# Designing a minibinder against a DUF2795 domain

The target is a DUF2795 domain-containing protein from Pseudomonadota, and the sequence used may be just one domain of it.

Target sequence: MNDILNRIKQNHREPSEQLSQAQEILRQSIPDEDKYQQIETLAKQAPSYEREQFGDLLSNLVLRSDSNGG

The site is mostly helical. It includes charged residues (E33, E40, R51, E52, D56, R64), nonpolar or aromatic ones (Y36, L58, V62, L63) and the small G55 and S59, with S65 and S67 in a loop. The binder is a helical protein of 91 residues.

Starting design: SEEEEEKLAELARAERRLERDLQKVLEMIERAGKKRDKEELRKVGKKLDKLVIHFVREVEFIGVDVEPAVRRISKKIEEVARKVEEALRRA

Predicted complex (target, then binder):
């Protein structure tokens, strides 16, 4: 029983509302700089155990983005 | 303290992420450099800058001193920056 519960917790990656919203933002057709700012705001509101996930999301967004600044 | 240990663990994770991302930037430099694609190399340089800014913001959010954290990784950042500049000169 205890082992089964631990496996569910370890394998379950159900996102918070903030992380779900961040993933939706990634699918939108808006500039990556705007996505970064909106997702960063959500990261500040998200549970602390999701900070690493948001960190990865934001750094990957930087890595994938095209530089459009002047 | 327990709080301080948790913050240091978060910092270590952020540092490891930056190290992984810097390795990806090195790969981008190599690929763009082989093509002698100056525009791509400039974009990679901007990505490097943004990754460093992202790291600084992460450290600030964790609540630890930024200066020591940046100093620990600064030699690697500078090495990657030098490789971008060298590749730009060759392209």
């Amino acid at each position: 029983m205890n082992d089964i519960l631990n496996r569910i917790k370890q394998n379950h990656r159900e996102p918070s509302e903030q992380l779900s919203q961040a993933q939706e933002i990634l699918r939108q057709s808006i500039p990556d700089e705007d996505k970064y700012q909106q997702i960063e705001t959500l990261a500040k509101q998200a549970p602390s155990y999701e900070r690493e996930q948001f960190g990865d999301l934001l750094s990957n967004l930087v890595l994938r983005s095209d530089s459009n600044g002047g | 303290s327990e709080e301080e240990e948790e913050k240091l663990a978060e910092l270590a994770r952020a540092e490891r992420r930056l190290e992984r991302d810097l390795q990806k930037v090195l790969e981008m430099i190599e690929r763009a450099g082989k093509k002698r694609d100056k525009e791509e190399l400039r974009k990679v340089g901007k990505k490097l800058d943004k990754l460093v800014i992202h790291f600084v913001r992460e450290v600030e959010f964790i609540g630890v001193d930024v200066e020591p954290a940046v100093r620990r990784i600064s030699k690697k950042i500078e090495e990657v920056a030098r490789k971008v500049e060298e590749a730009l000169r060759r392209a």

All structures and binding effects here come from computation, not measurement. Every swap is in the binder, and each mutant is built on the best design so far and compared with it.

## K47A

K47A is a predicted loss. Binder K47 lies against target L63 and hydrogen-bonds to its backbone. Alanine has no side-chain donor and only grazes V62 and L63, which probably outweighs new packing between binder H54 and target Y36.

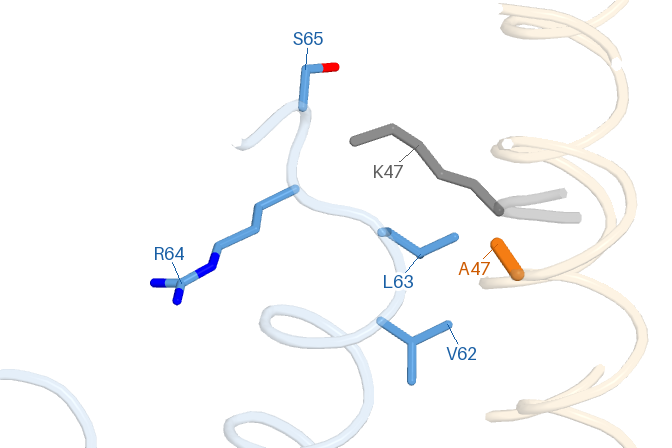
K47A beside target V62, L63, R64 and S65, with the old side chain gray, the new one orange and target residues blue. Dashes in these pictures mark polar contacts in a single prediction; the text goes by what most predictions agree on, which may be fewer bonds.

## D21E, K50A and L51F

The mutant combining D21E, K50A and L51F is far less likely to bind, by the model. Beforehand, binder D21 hydrogen-bonds to target S59 and touches L63, while binder K50 rests on target V62 and binder L51 covers S59, V62 and L63. No reliable pose emerges afterward, and this mutant cannot separate the three effects.

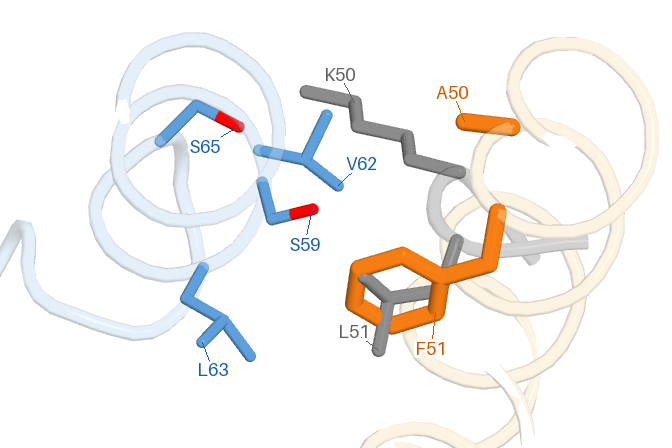
L51F and K50A with target S59, V62, L63 and S65.

## K43S

K43S leaves the score about level, and the starting design stays. Binder K43 touches S67 in the target's loop, whereas serine finds no steady partner. Binder K24 and K47 pick up contacts with target L63 and V62, so the loop contact seems dispensable or easily offset.

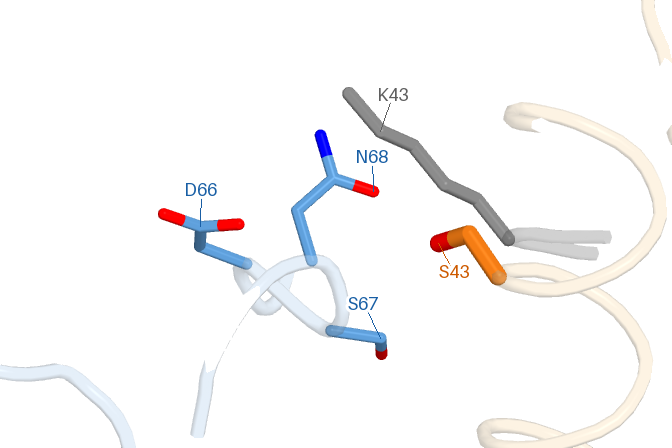
K43S near target D66, S67 and N68.

## R57K and F61A

Together, R57K and F61A are computed to be favorable, and both are carried forward. Lysine keeps the salt bridge that binder R57 makes with target E40. Alanine gives up the ring's packing on target K44 and R51, only brushing the latter.

Elsewhere, binder K24 meets target L63, and binder K47 adds packing and a backbone hydrogen bond at target V62. Shedding a bulky ring may let the helix settle better, but neither swap is tested alone.

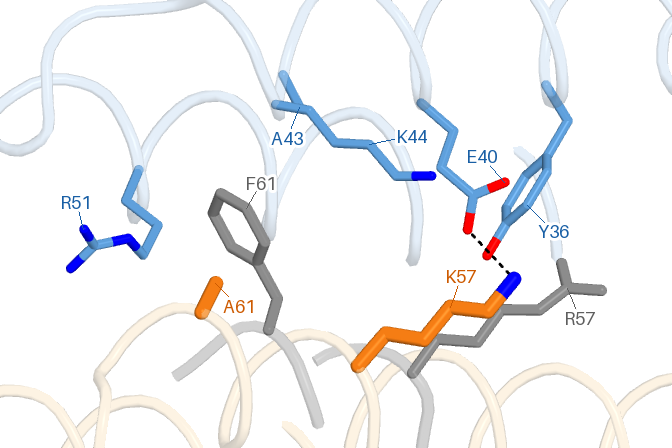
F61A and R57K with target Y36, E40, A43, K44 and R51.

## R17T

R17T brings a large predicted loss. From the first helix, binder R17 hydrogen-bonds to the backbone of target E52, lies over G55 and D56, and forms a salt bridge with D56. Short, neutral threonine offers neither that reach nor that charge, which likely explains why the mutant cannot be placed with confidence.

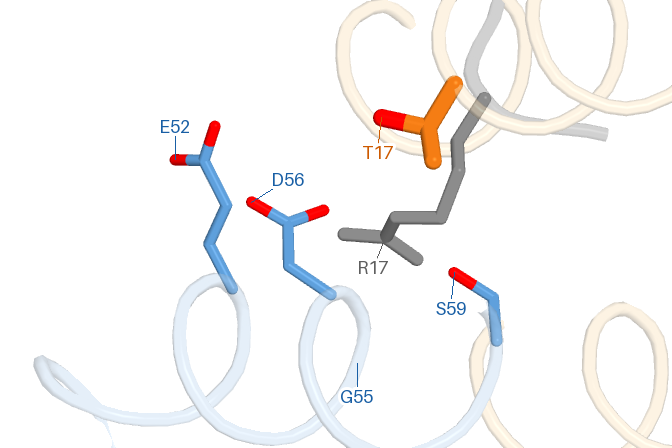
R17T facing target E52, G55, D56 and S59.

## E10D and R17Q

With E10D and R17Q, the design is far inferior by the score. Binder E10 starts out packed against target R51 in a salt bridge, and the mutant has no dependable pose. Aspartate retains the charge at position 10, but glutamine cannot replace the ionic link from binder R17 to target D56. Given R17T, that swap is the likelier cause.

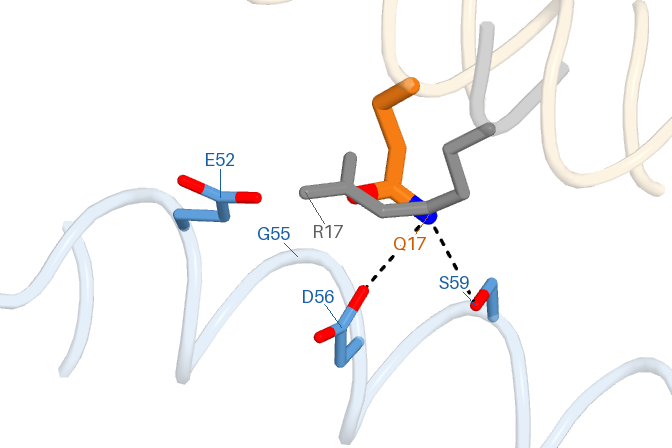
R17Q with target E52, G55, D56 and S59.

## A9E

A9E is computed to be roughly neutral and is not kept. Neither alanine nor glutamate at this first-helix position makes lasting contact with the target, so the added charge apparently has little to act on.

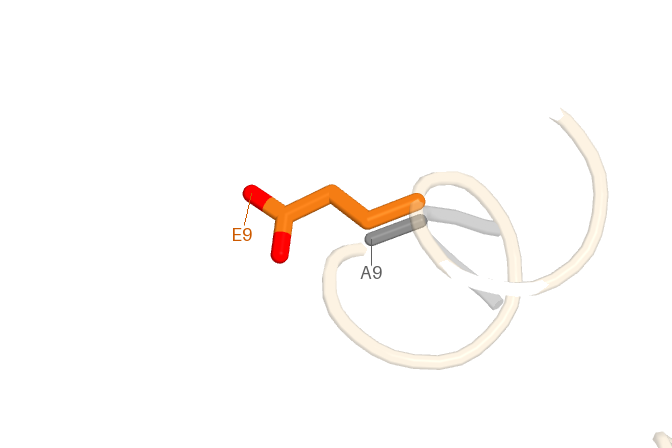
A9E, with no target residue close enough to be drawn.

## L51I

L51I makes binding much less likely, by the model. Binder L51, on the second helix, sits against target S59 and V62, and the isoleucine mutant yields no trustworthy pose. The two side chains are the same size, so shape is the probable issue: isoleucine branches next to the backbone, which restricts how it fits in a helix.

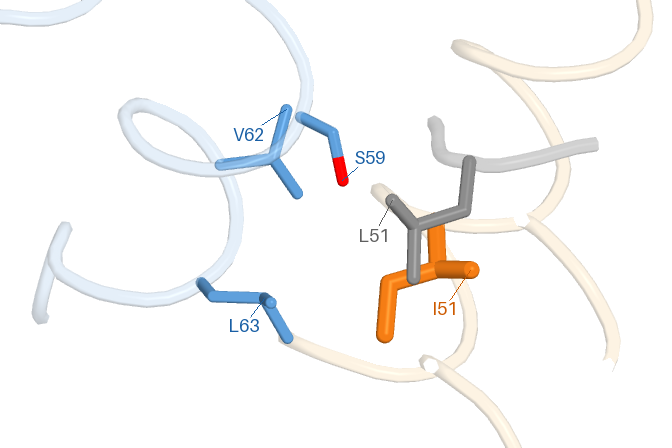
L51I beside target S59, V62 and L63.

## K57M

By the score, K57M is inferior. The salt bridge from binder K57 to target E40 gives way to faint contact with E40 and K44. Methionine is nearly as long as lysine but uncharged, which suggests that the positive charge is what counts here.

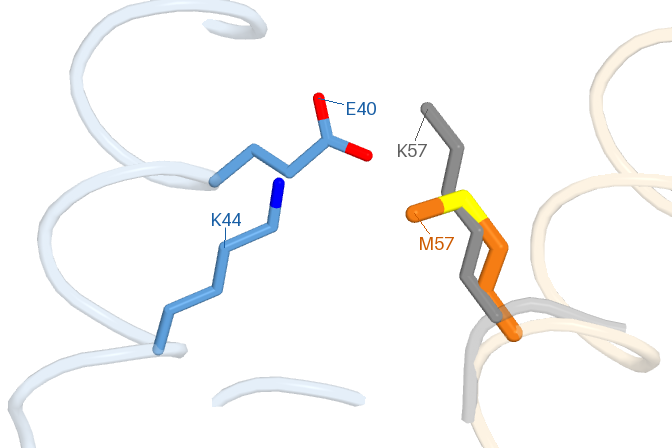
K57M near target E40 and K44.

## L51F

L51F on its own is a predicted gain and joins the best design so far. Leucine here touches target S59 and V62, and phenylalanine extends to L63 as well. The ring's wider nonpolar coverage seems to repay the loss of binder R17's packing on target D56, binder D21's on target L63, and binder H54's hydrogen bond to the target G55 backbone.

The earlier loss with this swap therefore more likely reflects D21E, K50A or the combination, although that mutant also lacks R57K and F61A.

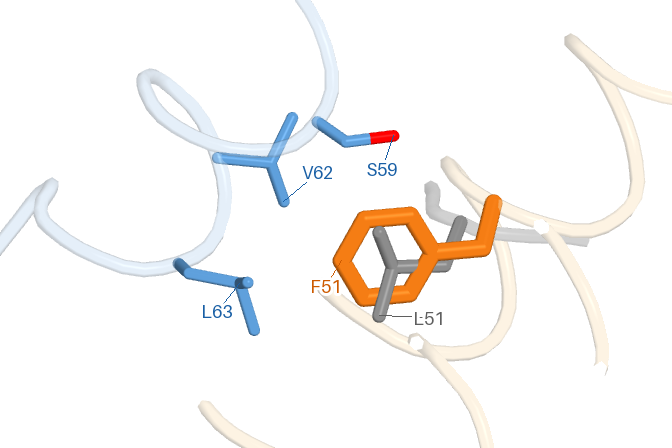
L51F against target S59, V62 and L63.

## E10D, V44I and V84L

The trio E10D, V44I and V84L is superior by the score, and all three are kept. Binder D10 holds the salt bridge with target R51 but loses glutamate's packing there. Binder E58 now rests on that arginine, while binder M28 leaves target L63.

Binder positions 44 and 84, on the second and third helices, have no steady target contact before or after. They might alter the binder's own packing, but no single swap can be credited. The tolerance of D10 here points again to R17Q in the earlier pair.

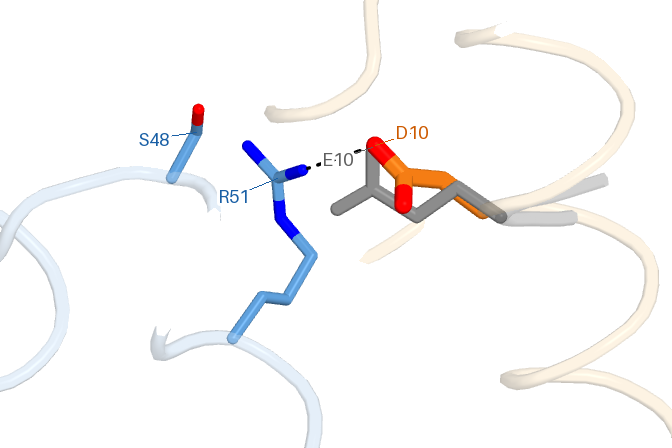
E10D with target S48 and R51.

## F51V

F51V is computed to be strongly unfavorable. Where binder F51 spans target S59, V62 and L63, valine only skims the last two. Binder R17 and M28 gain contacts, while binder E58 slips off target R51. Valine is small and, like isoleucine, branches near the backbone, so it probably cannot fill this patch.

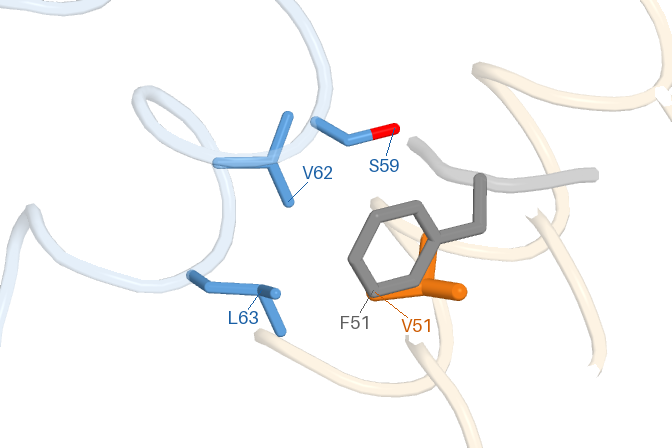
F51V beside target S59, V62 and L63.

## R20Y and K43R

Pairing R20Y with K43R gives a mutant that is less likely to bind, by the model. Binder R20 has a salt bridge with target D56, which tyrosine trades for a glancing touch on L63. Binder position 43 stays marginal, moving from target S67 to D66 and N68. Although binder R17 adds contacts with target E52 and S59, the missing bridge plausibly dominates, since K43S makes little difference.

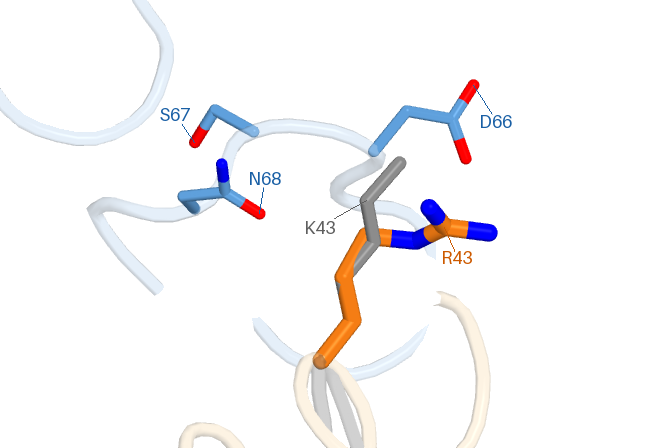
K43R near target D66, S67 and N68.

## R17L, K47E and K57N

R17L, K47E and K57N add up to a large predicted loss, with no credible pose. Binder R17 and K57 give up the charges that pair with target D56 and E40. Binder K47 donates hydrogen bonds to the backbone of target V62, L63 and S65, which a glutamate side chain cannot do. Any of the three could contribute.

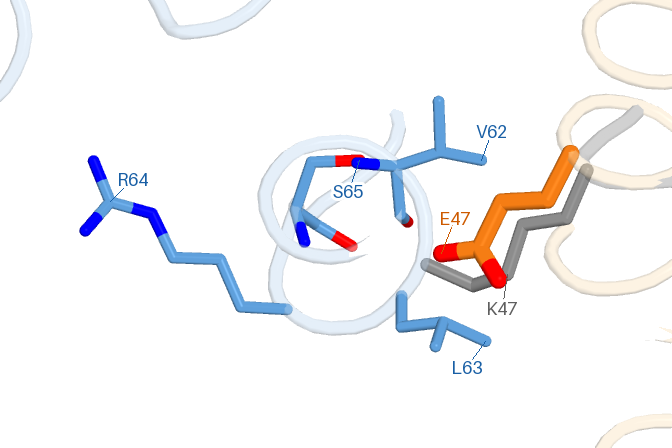
K47E with target V62, L63, R64 and S65, the mutant laid onto the earlier design's pose.

## F51D, K57E and E58D

The score rates the mutant with F51D, K57E and E58D as far inferior, and its pose is uncertain. Aspartate puts a charge where binder F51 covers target V62 and L63. K57E sets an acid opposite target E40, and E58D shortens the side chain lying on target R51. The first two look especially ill suited, though their shares are unknown.

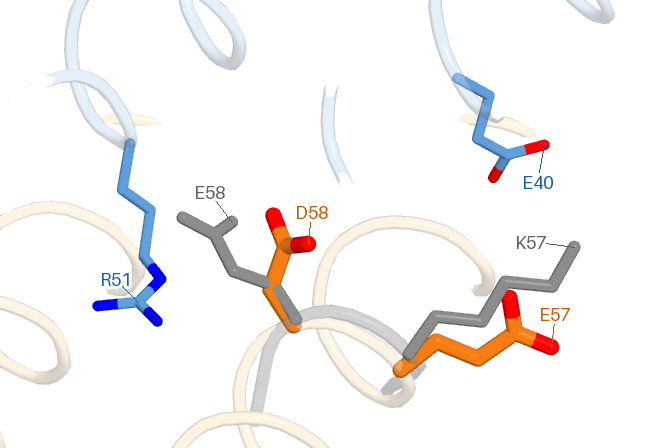
K57E and E58D with target E40 and R51, the mutant laid onto the earlier design's pose.

## E58M

For E58M, the computed effect is very unfavorable. Binder E58 lies against target R51, and with methionine no convincing pose is found. Negative charge near that arginine may matter, but no salt bridge is seen from E58, so the contacts do not fully explain a loss this large.

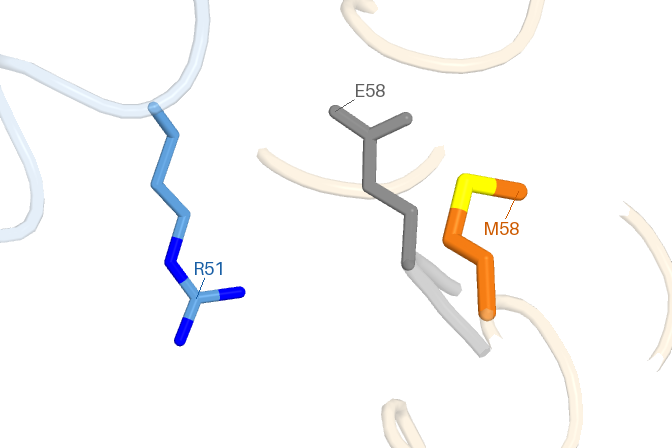
E58M next to target R51.

## The final design

The best design overall carries E10D, V44I, L51F, R57K, F61A and V84L. By the model, it is far more likely to bind than the starting design, and its interface is predicted with confidence.

Final design: SEEEEEKLADLARAERRLERDLQKVLEMIERAGKKRDKEELRKIGKKLDKFVIHFVKEVEAIGVDVEPAVRRISKKIEEVARKLEEALRRA

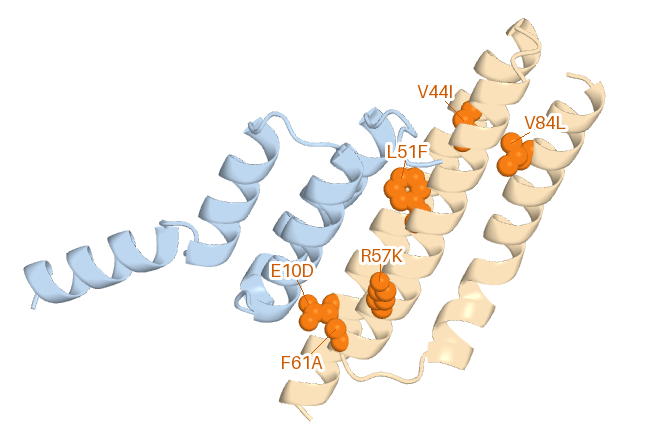
The whole final complex, with the target pale blue, the binder pale orange and side chains that differ from the start as orange spheres.

## What this target wants from a binder

The predictions favor a large nonpolar side chain at binder position 51, over target S59, V62 and L63. Phenylalanine does best of those tried, followed by leucine.

Around it, they favor long, positive side chains on the binder: R17 and R20 for target D56, K57 for target E40, and K47 for the target backbone at V62, L63 and S65. Target R51 is best met by acidic residues, with binder D10 forming a salt bridge and binder E58 alongside. The final model also pairs binder D21 with target S59 and binder K50 with target E33, though neither is tested alone.

The predictions argue against isoleucine, valine and probably aspartate at binder position 51, against removing the positive charges at 17, 47, 57 and probably 20, and against methionine at 58. Binder positions 9 and 43 appear more forgiving, and position 61 does not seem to need a ring.